A tyrosine on a surface loop marked our site on the PTS system galactitol-specific EIIA component. Beside it lay a loop of methionines and glycines, and then a largely nonpolar helix face. We began with a three-helix minibinder of 64 residues.

Our target was: MTSVDTSLFKPELVFLDFDARDRAGFFNKLGVELKARGYVKDTWLGAIKAREESYPTGLPCQAINVAIPHTDPEHLNKPYIAIVRPRRPIDFQGMGGMCDRVPAELIVNLGLLAHANEQVAALQALMQVFMDEEQVARVRAQTDAEGMVRVMREYCGA

Our starting binder was: NYKRIMMYVYISEVAEQINGNSDAPDEEVRKLFKEKMPNSSDEEIEEAMKRHPEYIEKIKKRRQ

Folding the sequences together gives this model.
């Protein structure tokens, strides 16, 4: 089984207390930050909004509601995993048509260059974290980017 | 709960891989689910097959 490249978790890609009121605003603001740091091309914003509309990524996990928005590698300059904790939950729709509404408390934006297998491996690793109450409690307890990276690398690197 | 959520993840992945094509033959769609869910029972695969066209219809409505 392919594992997550945990070096993709970086302090500059952690956004705590992120002030966005809805999904469109979230993508707009995150895109500014990712482009400023050289991770995404100008086409990323339109692409990720369109993909999320067609294939929503909300996941009502047992311990936490999350979303895992992503788009095709052609819109990326380099691979990344961005971790966003919004100031208030942001509504996503359920992945695969699972449900109509997922008020995401954590948003993990996947910027992977390899296609299906790498994305599935990253998703499987993240799901193991989000279905574990103890691990979610640890993630919720982080108050700075360095701590969040440390915890996520530990849990996804196993 | 994990298996159920992952089934919907795979439903989304398969739908994207066929570009939301409602005309994809059942045999090809089933093959894709078996590839993504290698440890799943035949019953779990057939449940995904049952949900797949419902999701494809939602995608088509959103595109209109």
């Amino acid at each position: 089984m392919t594992s997550v490249d945990t070096s993709l978790f970086k302090p500059e890609l952690v956004f705590l207390d992120f002030d966005a009121r809805d999904r469109a605003g979230f993508f707009n603001k995150l895109g500014v930050e990712l482009k400023a740091r050289g991770y995404v091309k100008d086409t990323w914003l339109g692409a990720i909004k369109a993909r999320e509309e067609s294939y929503p990524t909300g996941l009502p996990c047992q311990a936490i509601n999350v979303a895992i928005p992503h788009t095709d590698p052609e819109h990326l300059n380099k691979p990344y995993i961005a971790i966003v904790r919004p100031r208030r939950p942001i509504d996503f729709q359920g992945m695969g048509g699972m449900c109509d509404r997922v008020p995401a408390e954590l948003i993990v934006n996947l910027g992977l260059l390899a296609h299906a297998n790498e994305q599935v491996a990253a998703l499987q690793a993240l799901m193991q974290v989000f279905m574990d109450e103890e691990q979610v409690a640890r993630v919720r307890a982080q108050t700075d980017a360095e701590g969040m990276v440390r915890v996520m690398r530990e849990y996804c690197g196993a | 709960n994990y298996k159920r959520i992952m089934m919907y993840v795979y439903i989304s992945e398969v739908a994207e891989q066929i570009n939301g094509n409602s005309d994809a033959p059942d045999e090809e769609v089933r093959k894709l689910f078996k590839e993504k869910m290698p440890n799943s029972s035949d019953e779990e695969i057939e449940e995904a097959m049952k949900r797949h066209p419902e999701y494809i219809e939602k995608i088509k409505k959103r595109r209109q």

The structures and binding effects here all came from prediction, so take them as plausible guesses rather than measurements. The binder's first helix lay across the site, while its third met target Tyr55 and the glycine loop. Each round, a script made swaps in the best binder so far, the incumbent. Swapped residues always belong to the binder, which had a Tyr55 of its own.

## Round 1

We swapped loop residue Ser22 to Pro and second-helix Lys36 to Tyr. Neither had touched the target steadily. The predicted outcome for engagement was an improvement, and this became the incumbent.

Tyr36 settled against target Ala116 and Val120, and binder Glu13 gained hydrogen bonds to target His70 and Gln119. The ring probably helped by covering nonpolar surface, though Pro22 may have stiffened its loop.

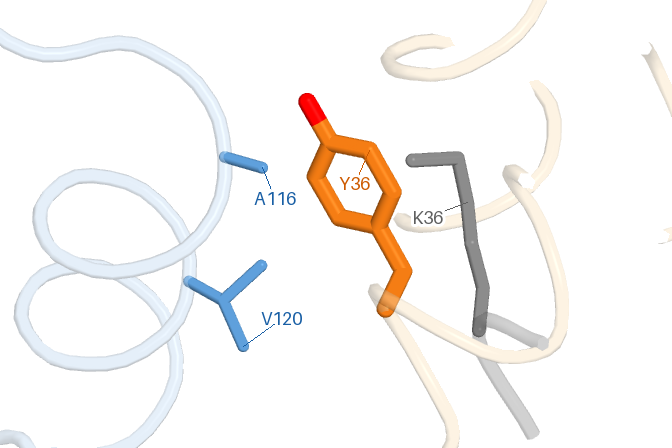
Lys36 to Tyr, with the old side chain gray, the new one orange, and target Ala116 and Val120 blue. Dashes in these pictures mark polar contacts in a single prediction; the discussion ignores those that don't recur across predictions.

## Round 2

Next came Tyr2 to Phe, against target Met127 and Gln128, and Tyr55 to Phe, against target Gly96 and Gly97. Predicted affinity was roughly maintained, and the incumbent stayed.

Both rings kept their partners, with Phe2 adding target Gln124 and Phe55 adding target Tyr55. The hydroxyls seemed dispensable.

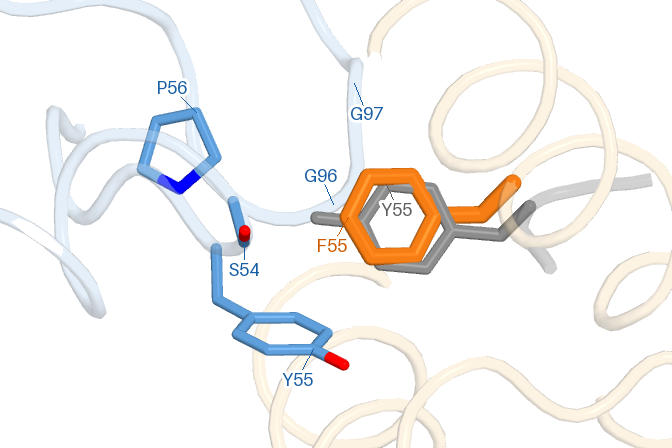
Binder Tyr55 to Phe, beside target Tyr55, Gly96 and Gly97.

## Round 3

We swapped Tyr2 to Glu, Tyr8 to Val, Glu35 to Trp and Ile59 to Met. On the target, Tyr2 had touched the helix, Tyr8 Gly96 and Met98, and Ile59 Tyr55, while Glu35 grazed Ala116. The variant was predicted to grip far less firmly.

It could not be placed reliably. Losing both first-helix rings was a plausible cause.

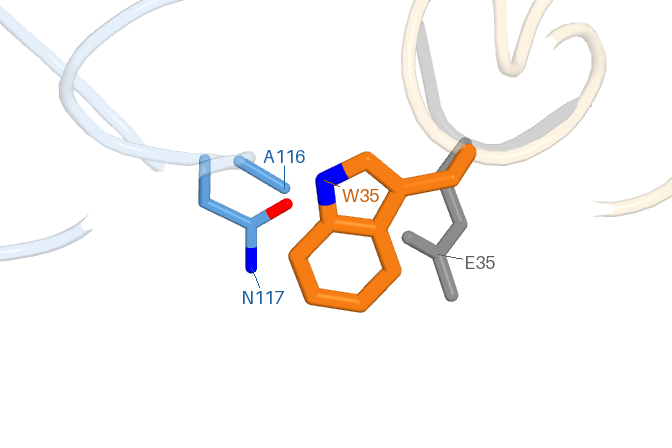
Glu35 to Trp, laid onto the earlier pose near target Ala116 and Asn117.

## Round 4

In the third helix we swapped Tyr55 to Gln, over the target's glycines, and Arg63 to Leu, which replaced a hydrogen-bond partner of target Tyr55. Introducing them lowered the computed affinity.

Gln55 reached only target Gly96, and Leu63 rested on target Ser54 without that bond. Either loss could have mattered.

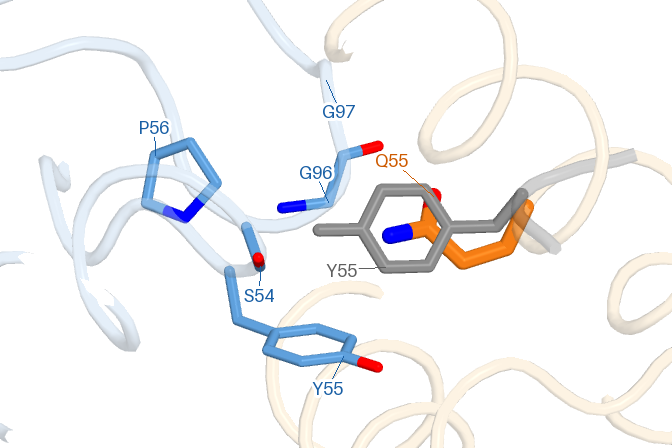
Binder Tyr55 to Gln, near target Tyr55, Gly96 and Gly97.

## Round 5

We tried Val9 to Trp and Glu13 to Phe, midway along the first helix. Val9 had touched target Leu59 and Met95, and Glu13 had bonded to target His70 and Gln119. The modelled interface bound worse.

Both rings reached target Val120, which binder Tyr36 no longer touched, and Glu13's bonds were gone. The added bulk may have crowded existing contacts.

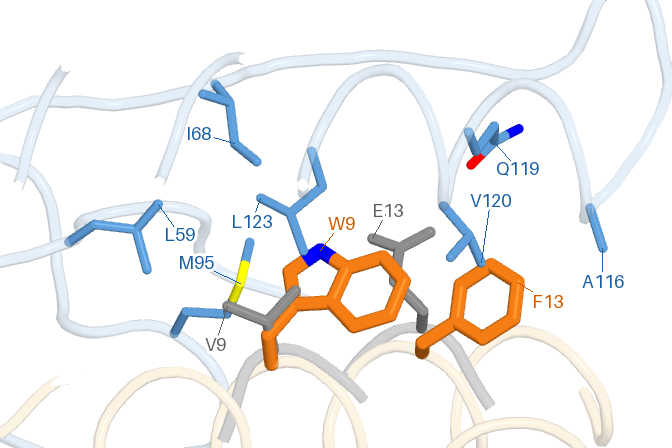
Val9 to Trp and Glu13 to Phe, among target Met95, Val120 and Leu123.

## Round 6

We swapped Tyr2 to Leu, Ser12 to Asp, Gly20 to Ala and Asp23 to Asn. Tyr2 had lain on the target helix and Ser12 on target Met95; Gly20's backbone had bonded to target Tyr55, and Asp23 had no steady partner. The predicted outcome was essentially no change.

Leu2 kept the ring's contacts, and Asp12 formed a salt bridge with target Arg51. Lost hydrogen bonds, including Gly20's, perhaps offset that gain. The incumbent stayed.

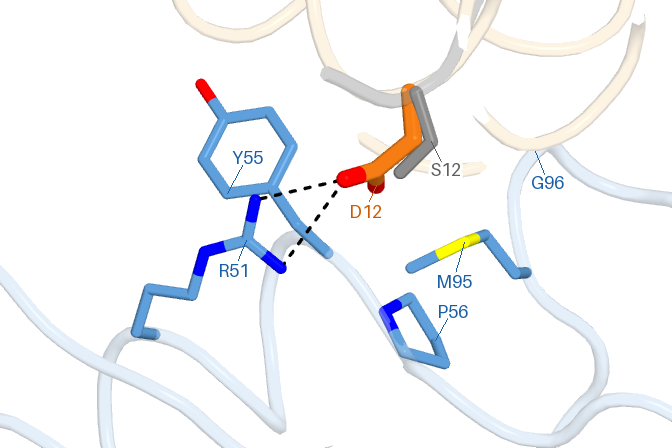
Ser12 to Asp, near target Arg51 and Met95.

## Round 7

Then came Tyr2 to Trp, at target Met127 and Gln128, and Tyr55 to Ile, at the target's glycine pair. Predicted affinity worsened.

Trp2 kept only target Met127, and Ile55 only target Gly96. Glycines leave their backbone exposed, and a flat ring probably covered it better than a branched chain, though Trp2 may have contributed.

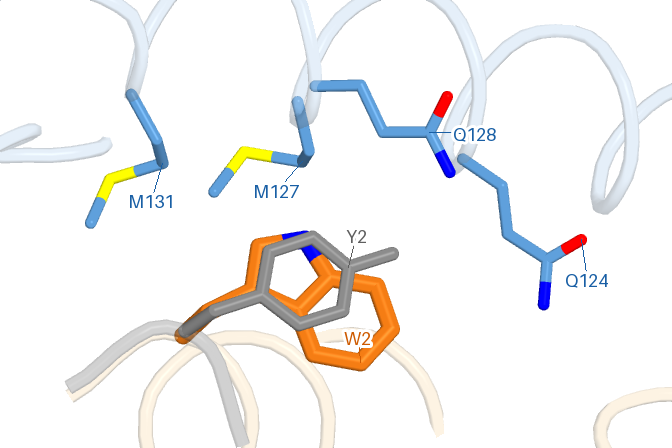
Tyr2 to Trp, beside target Met127 and Gln128.

## Round 8

We swapped Ser12 to Phe, Glu13 to Tyr, Ala15 to Tyr and Arg63 to Leu. The first pair had touched target Met95, the second target Tyr55. This binder was expected to grip far less firmly.

No dependable pose emerged. Three new rings may have overfilled a closely fitting helix face.

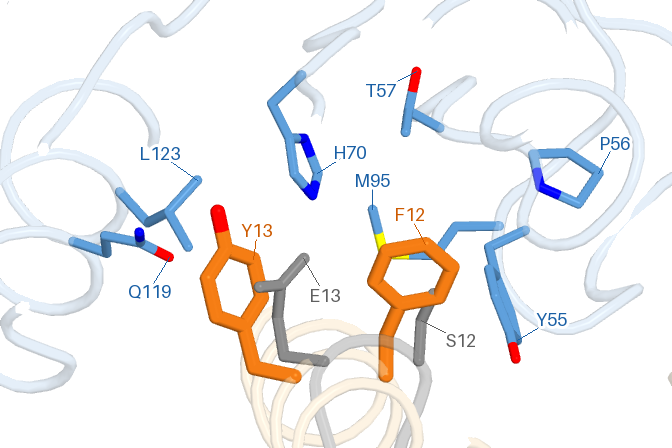
Ser12 to Phe and Glu13 to Tyr, near target Tyr55, His70 and Met95.

## Round 9

We tried Tyr2 to Ser, at target Met127 and Gln128, with Tyr36 to Trp, at target Ala116 and Val120. Introducing them kept predicted affinity about level, and neither was retained.

Ser2 shifted to target Met131, while Trp36 added target Gln119. Either position 2 needed no ring, or the larger ring at 36 compensated.

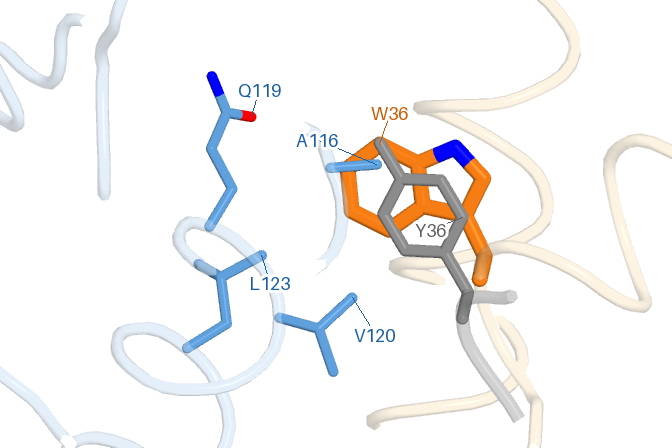
Tyr36 to Trp, against target Ala116, Gln119 and Val120.

## Round 10

We swapped Ala15 to Thr, Glu16 to Arg, Arg62 to Met and Arg63 to Leu, all around target Tyr55. Glu16 had formed a salt bridge with target Arg51, and the arginines had bonded to the target's Ser54 backbone and Tyr55. The interface was predicted to bind worse.

Arg16 paired with target Asp72 but faced the positive Arg51, and both arginine hydrogen bonds vanished. Repulsion and lost bonds probably outweighed the new pairing.

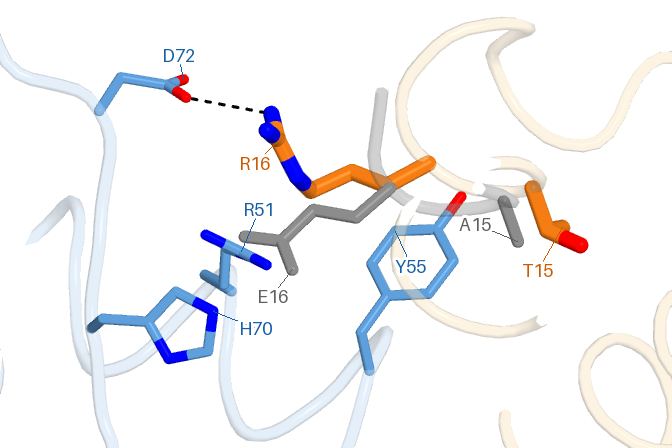
Glu16 to Arg and Ala15 to Thr, near target Arg51, Tyr55 and Asp72.

## Round 11

The swaps were Ile5 to Tyr, Gly20 to Phe, Tyr36 to Phe and Arg63 to Asn. Ile5 had nestled among target Met98, Met127 and Met131, Tyr36 had covered target Ala116 and Val120, and the others had bonded to target Tyr55. The predicted outcome was a large loss.

Without a trustworthy pose, crowding among the methionines was only one possible explanation.

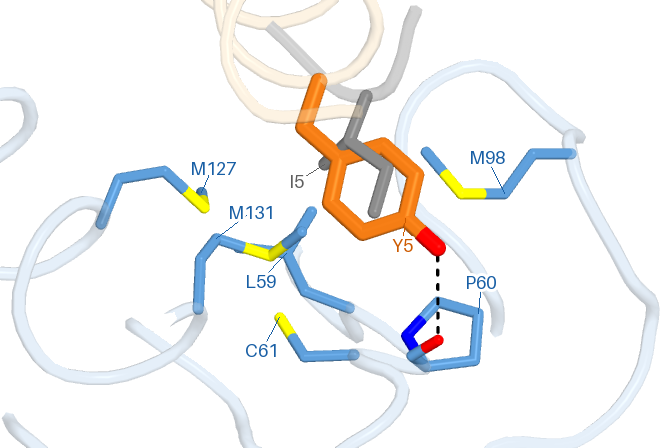
Ile5 to Tyr, among target Met98, Met127 and Met131.

## Round 12

Next were Ser12 to Val, against target Met95, and Asn19 to Val, in a loop brushing target Tyr55. Computed affinity worsened sharply.

The binder found no convincing placement. Valine's branching may have suited neither the close fit at 12 nor the turn at 19.

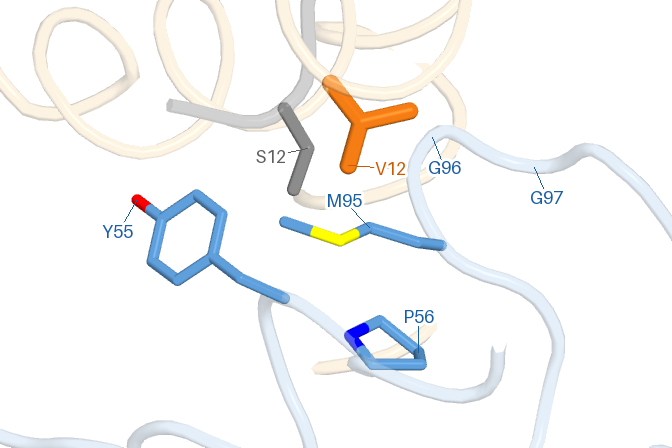
Ser12 to Val, laid onto the earlier pose near target Met95 and Gly96.

## Round 13

We swapped Val9 to Leu, at target Leu59 and Met95, and Glu13 to Asp, at target His70 and Gln119. The resulting binder was predicted to grip far less firmly.

Leu9 traded target Leu59 for Leu123, Asp13 made no hydrogen bonds, and binder Gly20 lost its bond to target Tyr55. Extra bulk at 9 and aspartate's poor fit in helices were both suspects.

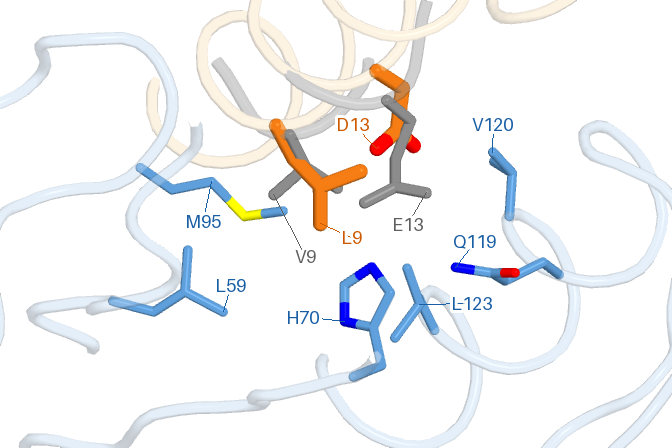
Val9 to Leu and Glu13 to Asp, near target Leu59, His70 and Leu123.

## Round 14

We swapped Tyr2 to Asn, Met6 to Thr, Tyr8 to Met and Val9 to Ile. The first pair had shared target Met127, and the second had met the glycine loop. The modelled interface bound far worse.

Asn2 moved to target Met131 and Thr6 lost steady contact, although Met8 kept its partners and Ile9 gained some. Weaker packing at the start of the helix may have been costly.

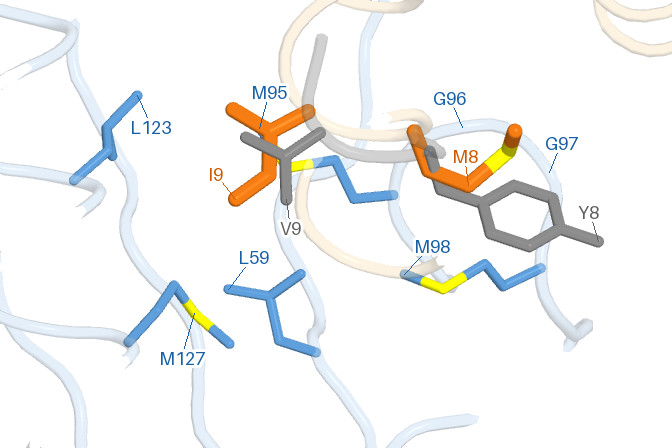
Val9 to Ile and Tyr8 to Met, near target Leu59, Met95 and Met98.

## Round 15

We tried Tyr2 to Ile, Tyr8 to Trp, Asn19 to Met and Tyr55 to Glu. Tyr2 had met the target helix, the other tyrosines the glycine loop, and Asn19 had skimmed target Tyr55. Introducing these greatly lowered predicted affinity.

Ile2 and Trp8 kept their partners, Met19 leaned on target Tyr55, and Glu55 bonded to the backbone of target Gly97. These contacts hardly explained the drop, though position 55 had again lost its ring.

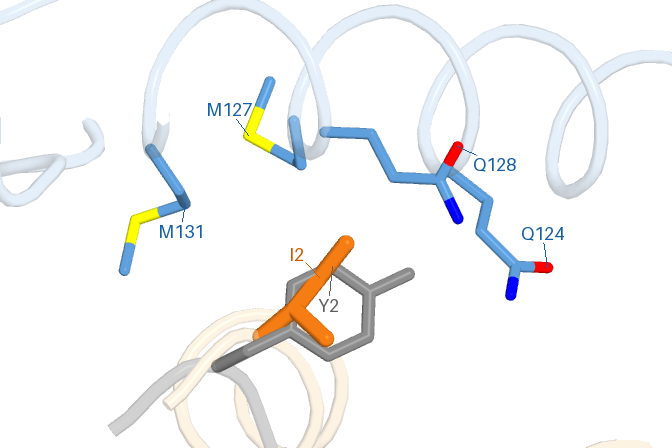
Tyr2 to Ile, beside target Met127 and Gln128.

## Round 16

We combined Tyr2 to Phe and Tyr55 to Phe, at the target helix and glycines, with Glu13 to Ala and Asn19 to Gly. Glu13 had bonded to target His70 and Gln119, and Asn19 had grazed target Tyr55. The predicted outcome was an improvement, giving a new incumbent.

Phe55 spread over target Tyr55, Pro56 and the glycines, Phe2 added target Gln124, and Ala13 and Gly19 scarcely touched anything. The phenylalanines alone had been neutral, which pointed to Ala13 or Gly19, perhaps in concert with them. Alanine may have steadied the helix, and glycine eased the turn.

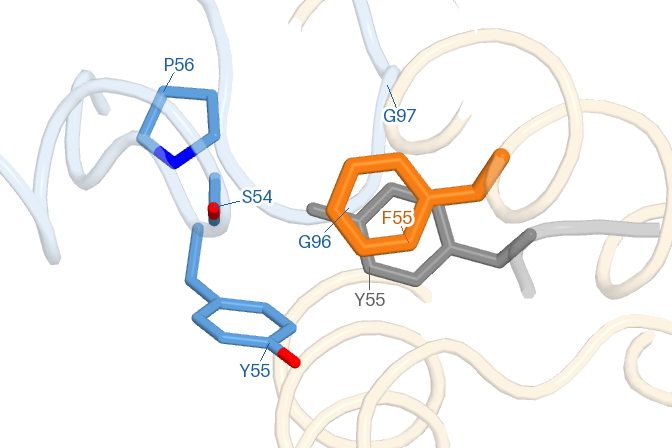
Binder Tyr55 to Phe, against target Tyr55, Pro56, Gly96 and Gly97.

## Round 17

We swapped Tyr8 to Glu, Ile11 to Val, Glu16 to Pro and Arg63 to Tyr. The first pair had covered the glycine loop, while Glu16 paired with target Arg51 and Arg63 with target Tyr55. Predicted affinity worsened greatly against the new incumbent.

No reliable pose remained. Proline probably disturbed the helix, and glutamate seemed a poor substitute for a ring.

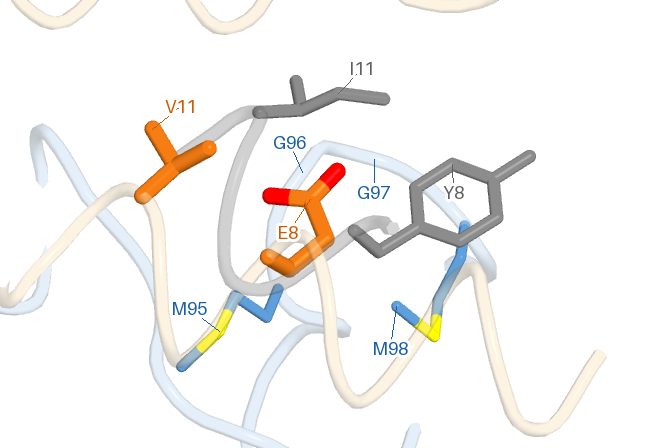
Tyr8 to Glu and Ile11 to Val, near target Gly96, Gly97 and Met98.

## Round 18

We swapped Asn1 to Ile, Ile5 to Tyr, Ala15 to Ile and Lys58 to Arg. On the target, Asn1 had grazed Met131, Ile5 had touched Met127 and Met131, Ala15 had brushed Tyr55, and Lys58 had paired with Asp100. This binder was expected to grip far less firmly.

Tyr5 reached target Pro60 and Cys61, but Arg58 lacked the salt bridge, and binder Tyr8 and Ile11 left target Gly96. The larger residue at 5 may have shifted the helix.

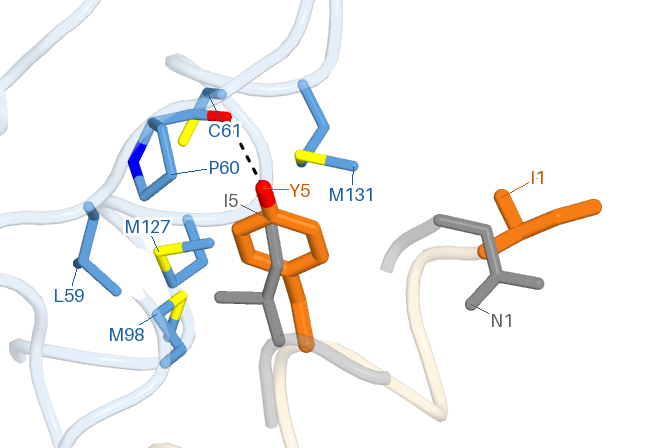
Ile5 to Tyr and Asn1 to Ile, near target Pro60, Cys61 and Met131.

## What the target wanted

The best design came from round 16 and was predicted to bind far better than the start. It carried Pro22 and Tyr36 from round 1, plus Phe2, Ala13, Gly19 and Phe55.

Its sequence was: NFKRIMMYVYISAVAEQIGGNPDAPDEEVRKLFKEYMPNSSDEEIEEAMKRHPEFIEKIKKRRQ

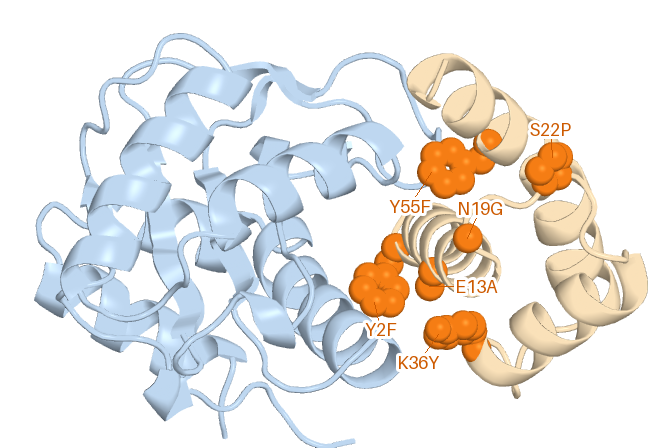
The final complex, with the target pale blue, the binder pale orange, and side chains changed from the start as orange spheres.

Because swaps came in groups, our lessons remained inferences. The predictions favored a snug first helix, with nonpolar Ile5, Met6 and Val9 against the target's methionines, Tyr8 over its glycine loop, and a small residue at 12. They also favored aromatic rings at 36, over target Val120, and at 55, over target Gly96 and Gly97. Position 2 was more forgiving, and position 13 could do without hydrogen bonds.

Around that core, the favored designs paired Glu16 with target Arg51 and kept Arg62 and Arg63 around target Tyr55, and the best also paired Lys58 with target Asp100. The predictions went against variants with added bulk at 5 or 9, valine or phenylalanine at 12, arginine or proline at 16, or no ring at 8 or 55.